Engineer: The target is SecB, a bacterial chaperone that keeps proteins unfolded for export. Its sequence is: MNNQPSHTQAEQPEFIIQRVYVKDLSLETPHSPQAFKEEWKPELNLQFTMDTAVIGTDEHEVVLKITVTATSNGKTLFLVEVKQSGLFTLKGFNDVQIHQVKNITCPTILFPYAREAVSDLVGRAGFPPLYLAPVNFEALYAQQMQEQKNKEGGQKENTSNSVTTP

The starting design is a 76-residue minibinder: HSEEEEEEREMLEEMEEFLKFMIEIAEMAMAQLAEYIDENPHAPDIHHVAEMYANLQVEQVNLEEKLEEVEEALAQ

Co-folded model of the target and the binder:
């Protein structure tokens, strides 16, 4: 059952970037200064996660968390974690659209700030600055949605002759 | 014709709707960033704002290319 919109006025869709800020920064260099005696050939592990929160009417906090671990010969050269956040207004969208914007458009907006913070922290640790490659957040979202669908298995949608499990 | 063809058409239509929406959102964001750049050319974060704009522009181009492919498939 769909509720009709208010008869007073139709709402116009709004997407507003209200504020961009760092929520957390951390850096660890557990094997310095010995790490500087080795050739710079680290194995890098990058992890991206998104956390979101509703903080008011149509107001959303989106946090892009980037974790970078550099290892060499089984030793951690550095561990960097950045929580890059933004406050966004998303008004006049349905739940599916809000989810898409928060997981695709919002992290795309946040990434330049997070990328610089990672590079700055790695440089402050005394290592060559690390510049993160561009990230396709639409592709990451699609991959995450496919992985979620696989975990749910052959869930059946039974309202018509439609088949939902390929 | 077949149920398989109807399901594929429905999936393409959902993809078309998604792509159009994401393009619209990217455009709304880019407009805000362009206005900020125009009004604040000496802001300390102007480099970040320019990079945000460029990243959204790349996203928009990629989405538009996918949209063309989906629309061609629907026209067949």
């Amino acid at each position: 059952m769909n509720n009709q919109p208010s008869h007073t006025q139709a709402e116009q869709p709004e997407f507003i970037i209200q504020r961009v800020y760092v929520k957390d920064l951390s850096l660890e260099t557990p094997h310095s200064p010995q790490a500087f005696k080795e050739e710079w050939k680290p194995e890098l592990n990058l992890q991206f996660t998104m956390d979101t929160a509703v903080i008011g009417t149509d107001e959303h906090e989106v946090v892009l968390k980037i974790t970078v671990t550099a290892t060499s010969n089984g030793k951690t050269l550095f561990l960097v974690e950045v929580k890059q956040s933004g406050l966004f207004t998303l008004k006049g969208f349905n739940d599916v659209q809000i989810h898409q914007v928060k997981n695709i458009t919002c992290p795309t907006i946040l990434f330049p700030y997070a990328r610089e913070a990672v590079s700055d922290l790695v440089g402050r640790a005394g290592f060559p600055p690390l510049y993160l490659a561009p990230v396709n957040f639409e592709a990451l979202y699609a991959q995450q949605m496919q992985e979620q669908k696989n975990k749910e298995g052959g869930q059946k949608e039974n309202t018509s002759n439609s088949v939902t499990t390929p | 014709h077949s149920e398989e063809e109807e399901e594929e058409r429905e999936m393409l239509e959902e993809m078309e709707e998604f792509l159009k929406f994401m393009i619209e959102i990217a455009e709304m964001a880019m407009a805000q960033l362009a206005e900020y750049i125009d009004e604040n050319p000496h802001a300390p974060d102007i480099h970040h704002v320019a990079e945000m704009y460029a990243n959204l522009q790349v996203e928009q181009v990629n989405l538009e290319e996918k949209l063309e492919e989906v629309e061609e498939a629907l026209a067949q």

Where is the site?

Analyst: The binder's two helices lie against a helical stretch of SecB from Gln97 to Glu116, a strand from Phe15 to Ile17, and the area around Glu138. All structures and outcomes here are unverified predictions from a structural model, not measurements.

Engineer: Each mutant is made from, and compared with, the best design so far, the parent sequence. Is the M22L mutant a stronger binder?

Analyst: No, it's predicted to be weaker. In the binder's first helix, Met22 rests on target Ile104, and so does leucine. Binder Phe18 even gains a contact with target Tyr141, so the contacts don't explain the loss.

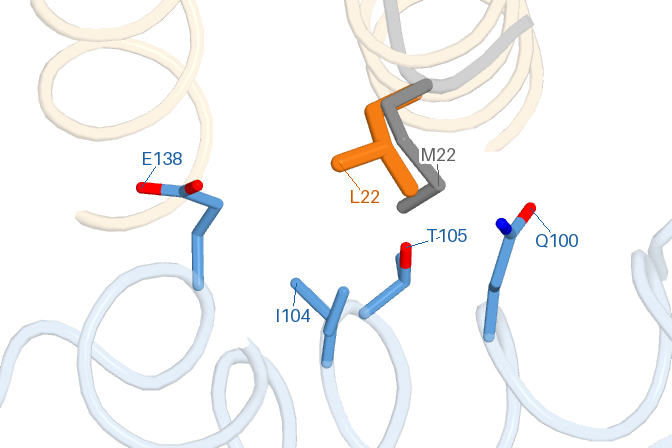
M22L near target Gln100, Ile104 and Thr105, with the old side chain gray, the new one orange and target residues blue. Throughout, dashed lines are the polar contacts of just the one model drawn; the description keeps to bonds found in a majority of the models.

Engineer: Does L33W push affinity up or down?

Analyst: Down, and a long way, in the prediction. Both side chains touch Ile17 on the target's strand, and binder Gln32 now packs there too, but binder Met52 loses target Tyr113. The bulky ring may disturb how the second helix sits.

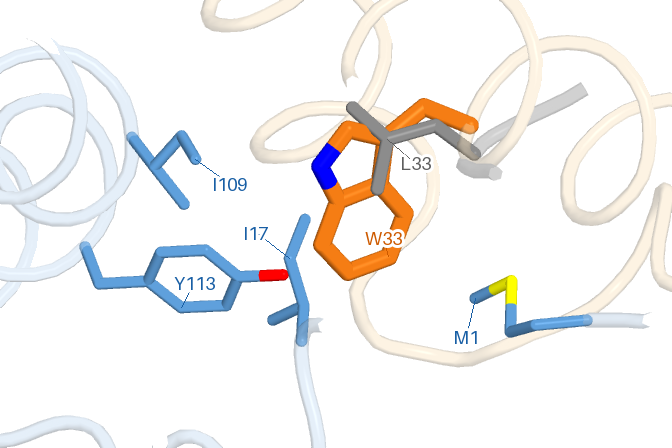
L33W with target Ile17, Ile109 and Tyr113.

Engineer: Does F18Q with E51I lose or gain affinity?

Analyst: It's predicted to lose a great deal. Binder Phe18 normally covers target Gln100, Ile104 and Glu138, while Glu51, in the second helix, lies on target Pro112 and forms a salt bridge with Arg115. The mutant has no reliable placement, so I can't describe new contacts or blame either swap.

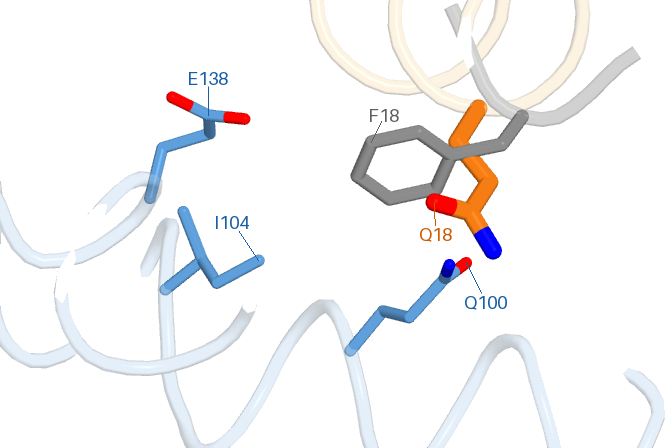
F18Q with target Gln100, Ile104 and Glu138.

Engineer: Does A29F with Q32F bind more tightly or more loosely?

Analyst: Far more loosely, the model suggests. Binder Ala29 sits against target Phe15, and Gln32 hydrogen-bonds to the backbone of target Phe15 and Ile17. The mutant's position is uncertain, but phenylalanine side chains can't make those bonds, and two rings may crowd the strand.

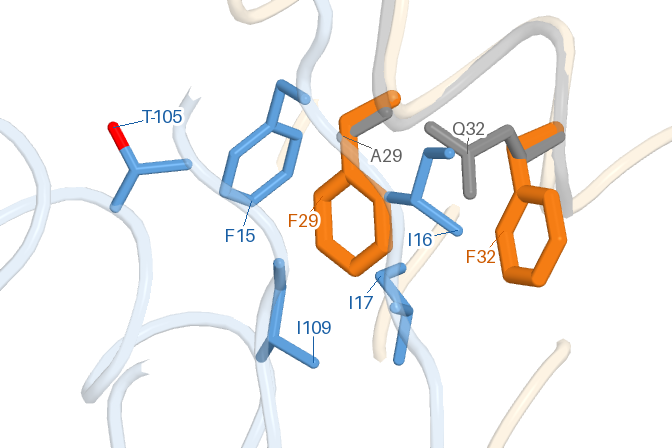
Q32F and A29F laid onto the earlier design's pose, with target Phe15, Ile16 and Ile17.

Engineer: Categorise E10V with E51D: affinity-enhancing, reducing or neutral?

Analyst: Affinity-reducing, as modelled. Binder position 10 has no lasting target contact either way. Aspartate at 51 keeps the charge but is one carbon shorter, and loses target Pro112 and Arg115. Lost reach is the likely cause, though E10V could contribute.

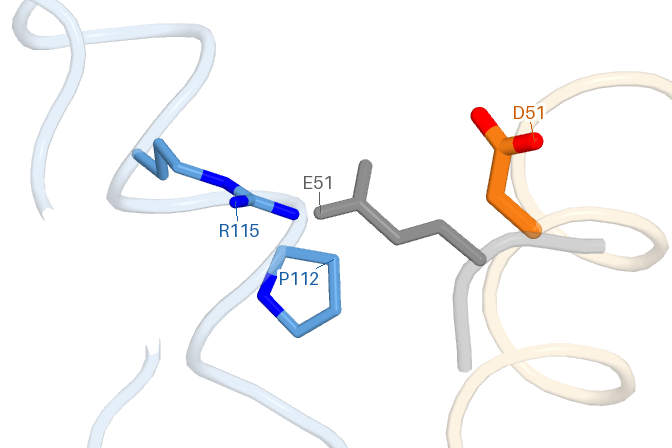
E51D with target Pro112 and Arg115.

Engineer: Is F18M with L56S a stronger binder?

Analyst: No, it's expected to be much weaker. Methionine keeps Phe18's target partners and adds Tyr141. Binder Leu56, in the second helix, lies on target Thr108 and Ile109, whereas serine only grazes Ile109. I suspect that lost nonpolar packing, but the swaps aren't separated.

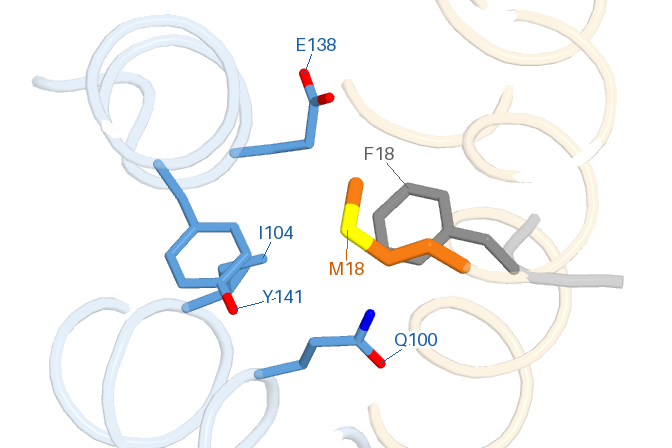
F18M with target Gln100, Ile104, Glu138 and Tyr141.

Engineer: Which way does I25E with H48Q move affinity?

Analyst: Sharply down, by the prediction. Binder Ile25 nestles among target Phe15, Phe93, Val101 and Thr105. His48, in the second helix, touches target Tyr113 and hydrogen-bonds to Glu116. The model can't place the mutant with confidence. Burying a charge in the largely nonpolar patch around position 25 is a plausible cause.

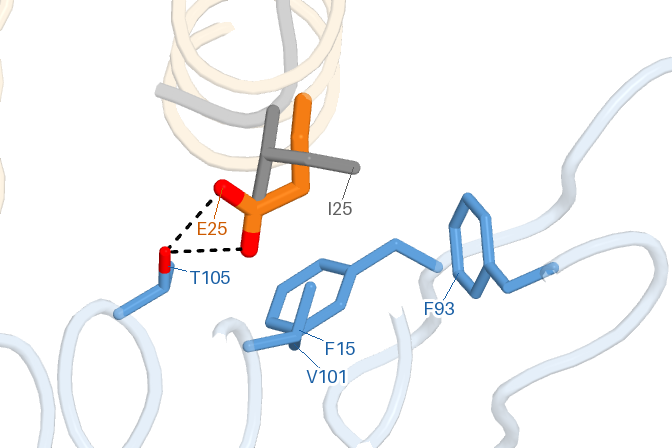
I25E with target Phe15, Phe93, Val101 and Thr105.

Engineer: Does H48L lose or gain affinity?

Analyst: It gains predicted affinity. Leucine gives up the hydrogen bond to target Glu116, but still packs against that residue and Tyr113, and adds Pro112. Covering the proline and tyrosine rings seems worth more than the bond, which must compete with water. This mutant becomes the parent sequence.

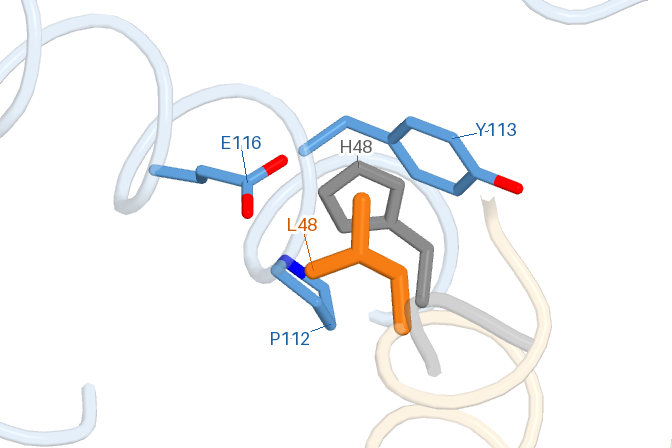
H48L with target Pro112, Tyr113 and Glu116.

Engineer: Does F21R with A29L bind more tightly or more loosely than this parent sequence?

Analyst: Much more loosely, in the model. Binder Phe21 touches target Phe93, Gln97 and Val101; arginine keeps Gln97 and reaches Pro13, but leaves the two hydrophobic partners. Leucine at 29 adds target Ile17 and Ile109 to Phe15, yet the binder shifts and its Glu51 comes off target Pro112. Either lost packing or added bulk could be responsible.

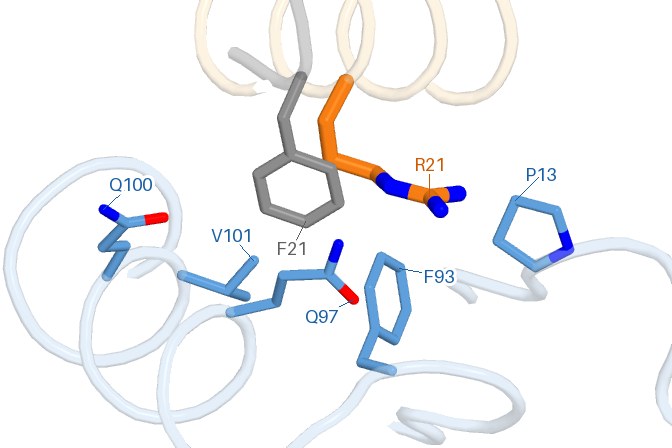
F21R with target Pro13, Phe93, Gln97 and Val101.

Engineer: How would you categorise M28K with Q32V?

Analyst: Strongly affinity-reducing, as computed. Binder Met28 lies on target Glu14 and Phe15, while lysine just brushes Pro13. Valine at 32 touches target Ile17 but loses Ile16 and glutamine's hydrogen bonds to the backbone. Both swaps probably loosen the hold on the strand.

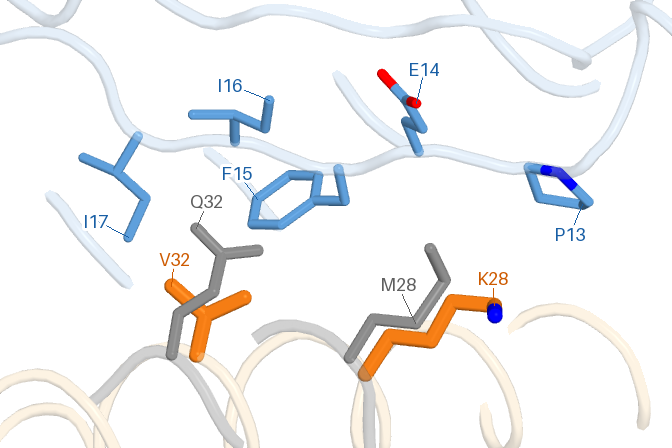
Q32V and M28K with target Pro13 through Ile17.

Engineer: Is E68A a stronger binder?

Analyst: No, it's predicted to bind about as well. Neither glutamate nor alanine at this second-helix position keeps any contact with SecB, which fits the lack of effect. The parent sequence retains Glu68.

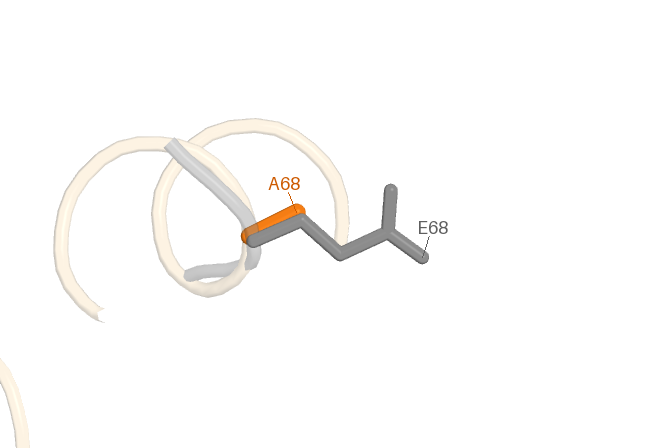
E68A, with no target residue close enough to be drawn.

Engineer: Does A29N with Q32W send affinity up or down?

Analyst: Far down, the model says. Asparagine still meets target Phe15, but puts a polar group against its ring. Tryptophan touches target Met1 and Ile17, without Gln32's backbone hydrogen bonds. Those bonds seem valuable, though every swap at 32 comes paired with another.

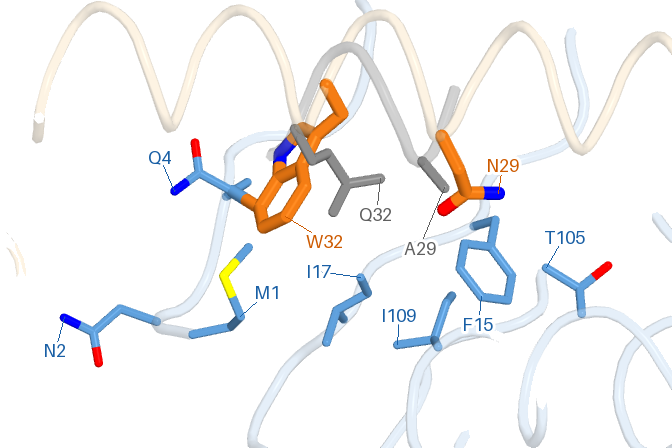
Q32W and A29N with target Met1, Phe15 and Ile17.

Engineer: Does F18S with M52A lose or gain affinity?

Analyst: It gains, according to the prediction. Serine trades Phe18's packing on target Gln100, Ile104 and Glu138 for a hydrogen bond to Gln100. Alanine at 52, in the second helix, keeps target Ile109 and lets go of Tyr113, while binder Gln32 loses target Ile16. Smaller side chains may let the helices settle better, but neither swap can be credited alone. Both join H48L in the parent sequence.

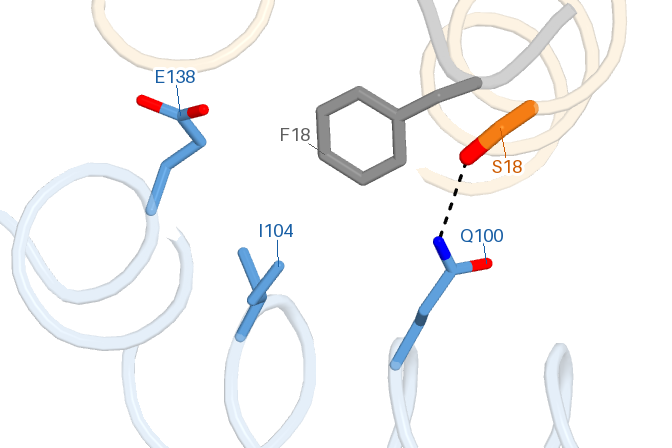
F18S with target Gln100, Ile104 and Glu138.

Engineer: Does E51L with L56P bind more tightly or more loosely?

Analyst: Far more loosely, as modelled. Leucine at 51 keeps target Pro112 but can't form the salt bridge to Arg115. Proline at 56 keeps target Thr108, loses Ile109 and may kink the helix. That would fit the wider changes: binder Asp45 leaves target Tyr113, and binder Leu48 leaves target Pro112.

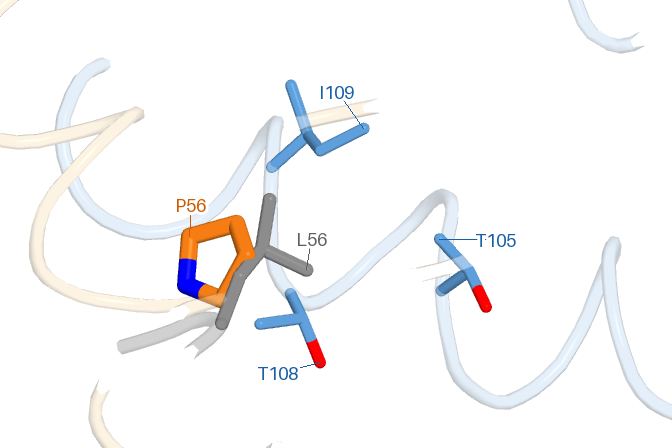
L56P with target Thr105, Thr108 and Ile109.

Engineer: What category does D45F fall into?

Analyst: Affinity-neutral, by the prediction. Asp45, in the loop between the binder's helices, packs against target Tyr113 and hydrogen-bonds to it. Phenylalanine does neither and only skims target Glu116, so those contacts seem to add little. The swap isn't carried forward.

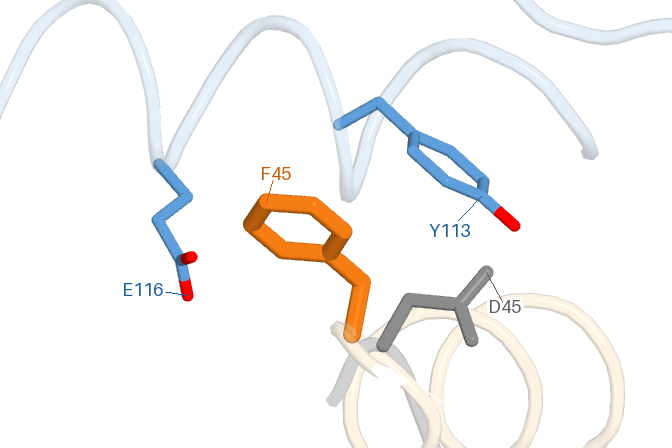
D45F with target Tyr113 and Glu116.

Engineer: Is F21Y with E51L a stronger binder?

Analyst: No, it's computed to be weaker. Tyrosine keeps Phe21's contacts with target Pro13 and Gln97 but loses Phe93 and Val101, perhaps because its hydroxyl suits that nonpolar spot poorly. Leucine at 51 again holds target Pro112 without the Arg115 bridge, and binder Asp45 stops packing on target Tyr113. Either swap could account for the drop.

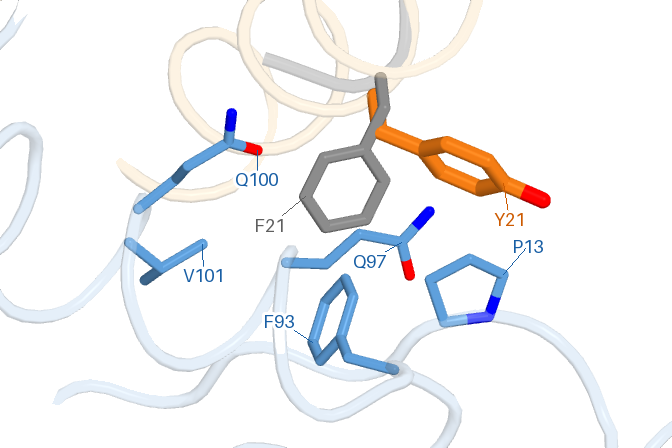
F21Y with target Pro13, Phe93, Gln97 and Val101.

Engineer: Does D45L push affinity up or down?

Analyst: Neither direction, the model suggests. Like phenylalanine, leucine gives up target Tyr113 and makes only glancing contact with Glu116. This loop position appears tolerant, and the parent sequence keeps Asp45.

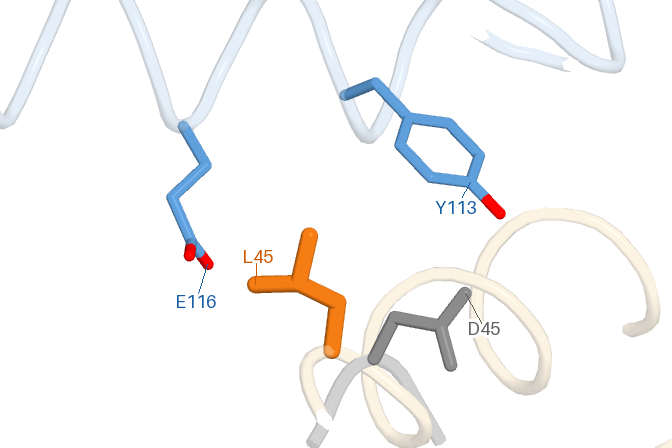
D45L with target Tyr113 and Glu116.

Engineer: Which design is best overall?

Analyst: The one carrying F18S, H48L and M52A. It's predicted to bind far better than the start, with a confidently modelled interface. Its sequence is: HSEEEEEEREMLEEMEESLKFMIEIAEMAMAQLAEYIDENPHAPDIHLVAEAYANLQVEQVNLEEKLEEVEEALAQ

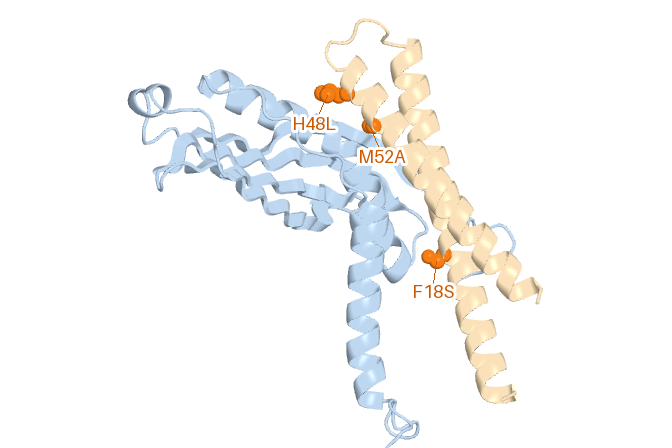
The final complex, with the target pale blue, the binder pale orange and the side chains that differ from the start as orange spheres.

Engineer: So what does SecB want from a binder?

Analyst: On the binder's first helix, the predictions favor nonpolar Phe21, Met22 and Ile25 over the target patch formed by Phe15, Phe93, Val101 and Ile104. Along the target's strand, they favor a small Ala29, Gln32 for backbone hydrogen bonds, and leucine rather than tryptophan at 33.

On the second helix, they favor Leu48 against target Pro112 and Tyr113, Leu56 against Thr108 and Ile109, and a glutamate at 51 that reaches Arg115. Small side chains at binder positions 18 and 52 do well as a pair. In the final model, binder His47 also hydrogen-bonds to target Glu116, binder Glu59 does so to target Thr105 and Thr108, and binder Lys66 pairs with target Glu138, though no swap probes these. Binder positions 45 and 68 tolerate the swaps tried.

The predictions argue against charge in the nonpolar patch, extra bulk beside the strand, proline within the second helix and losing the Arg115 salt bridge. Most of those warnings come from paired swaps, so they are less certain for any single position.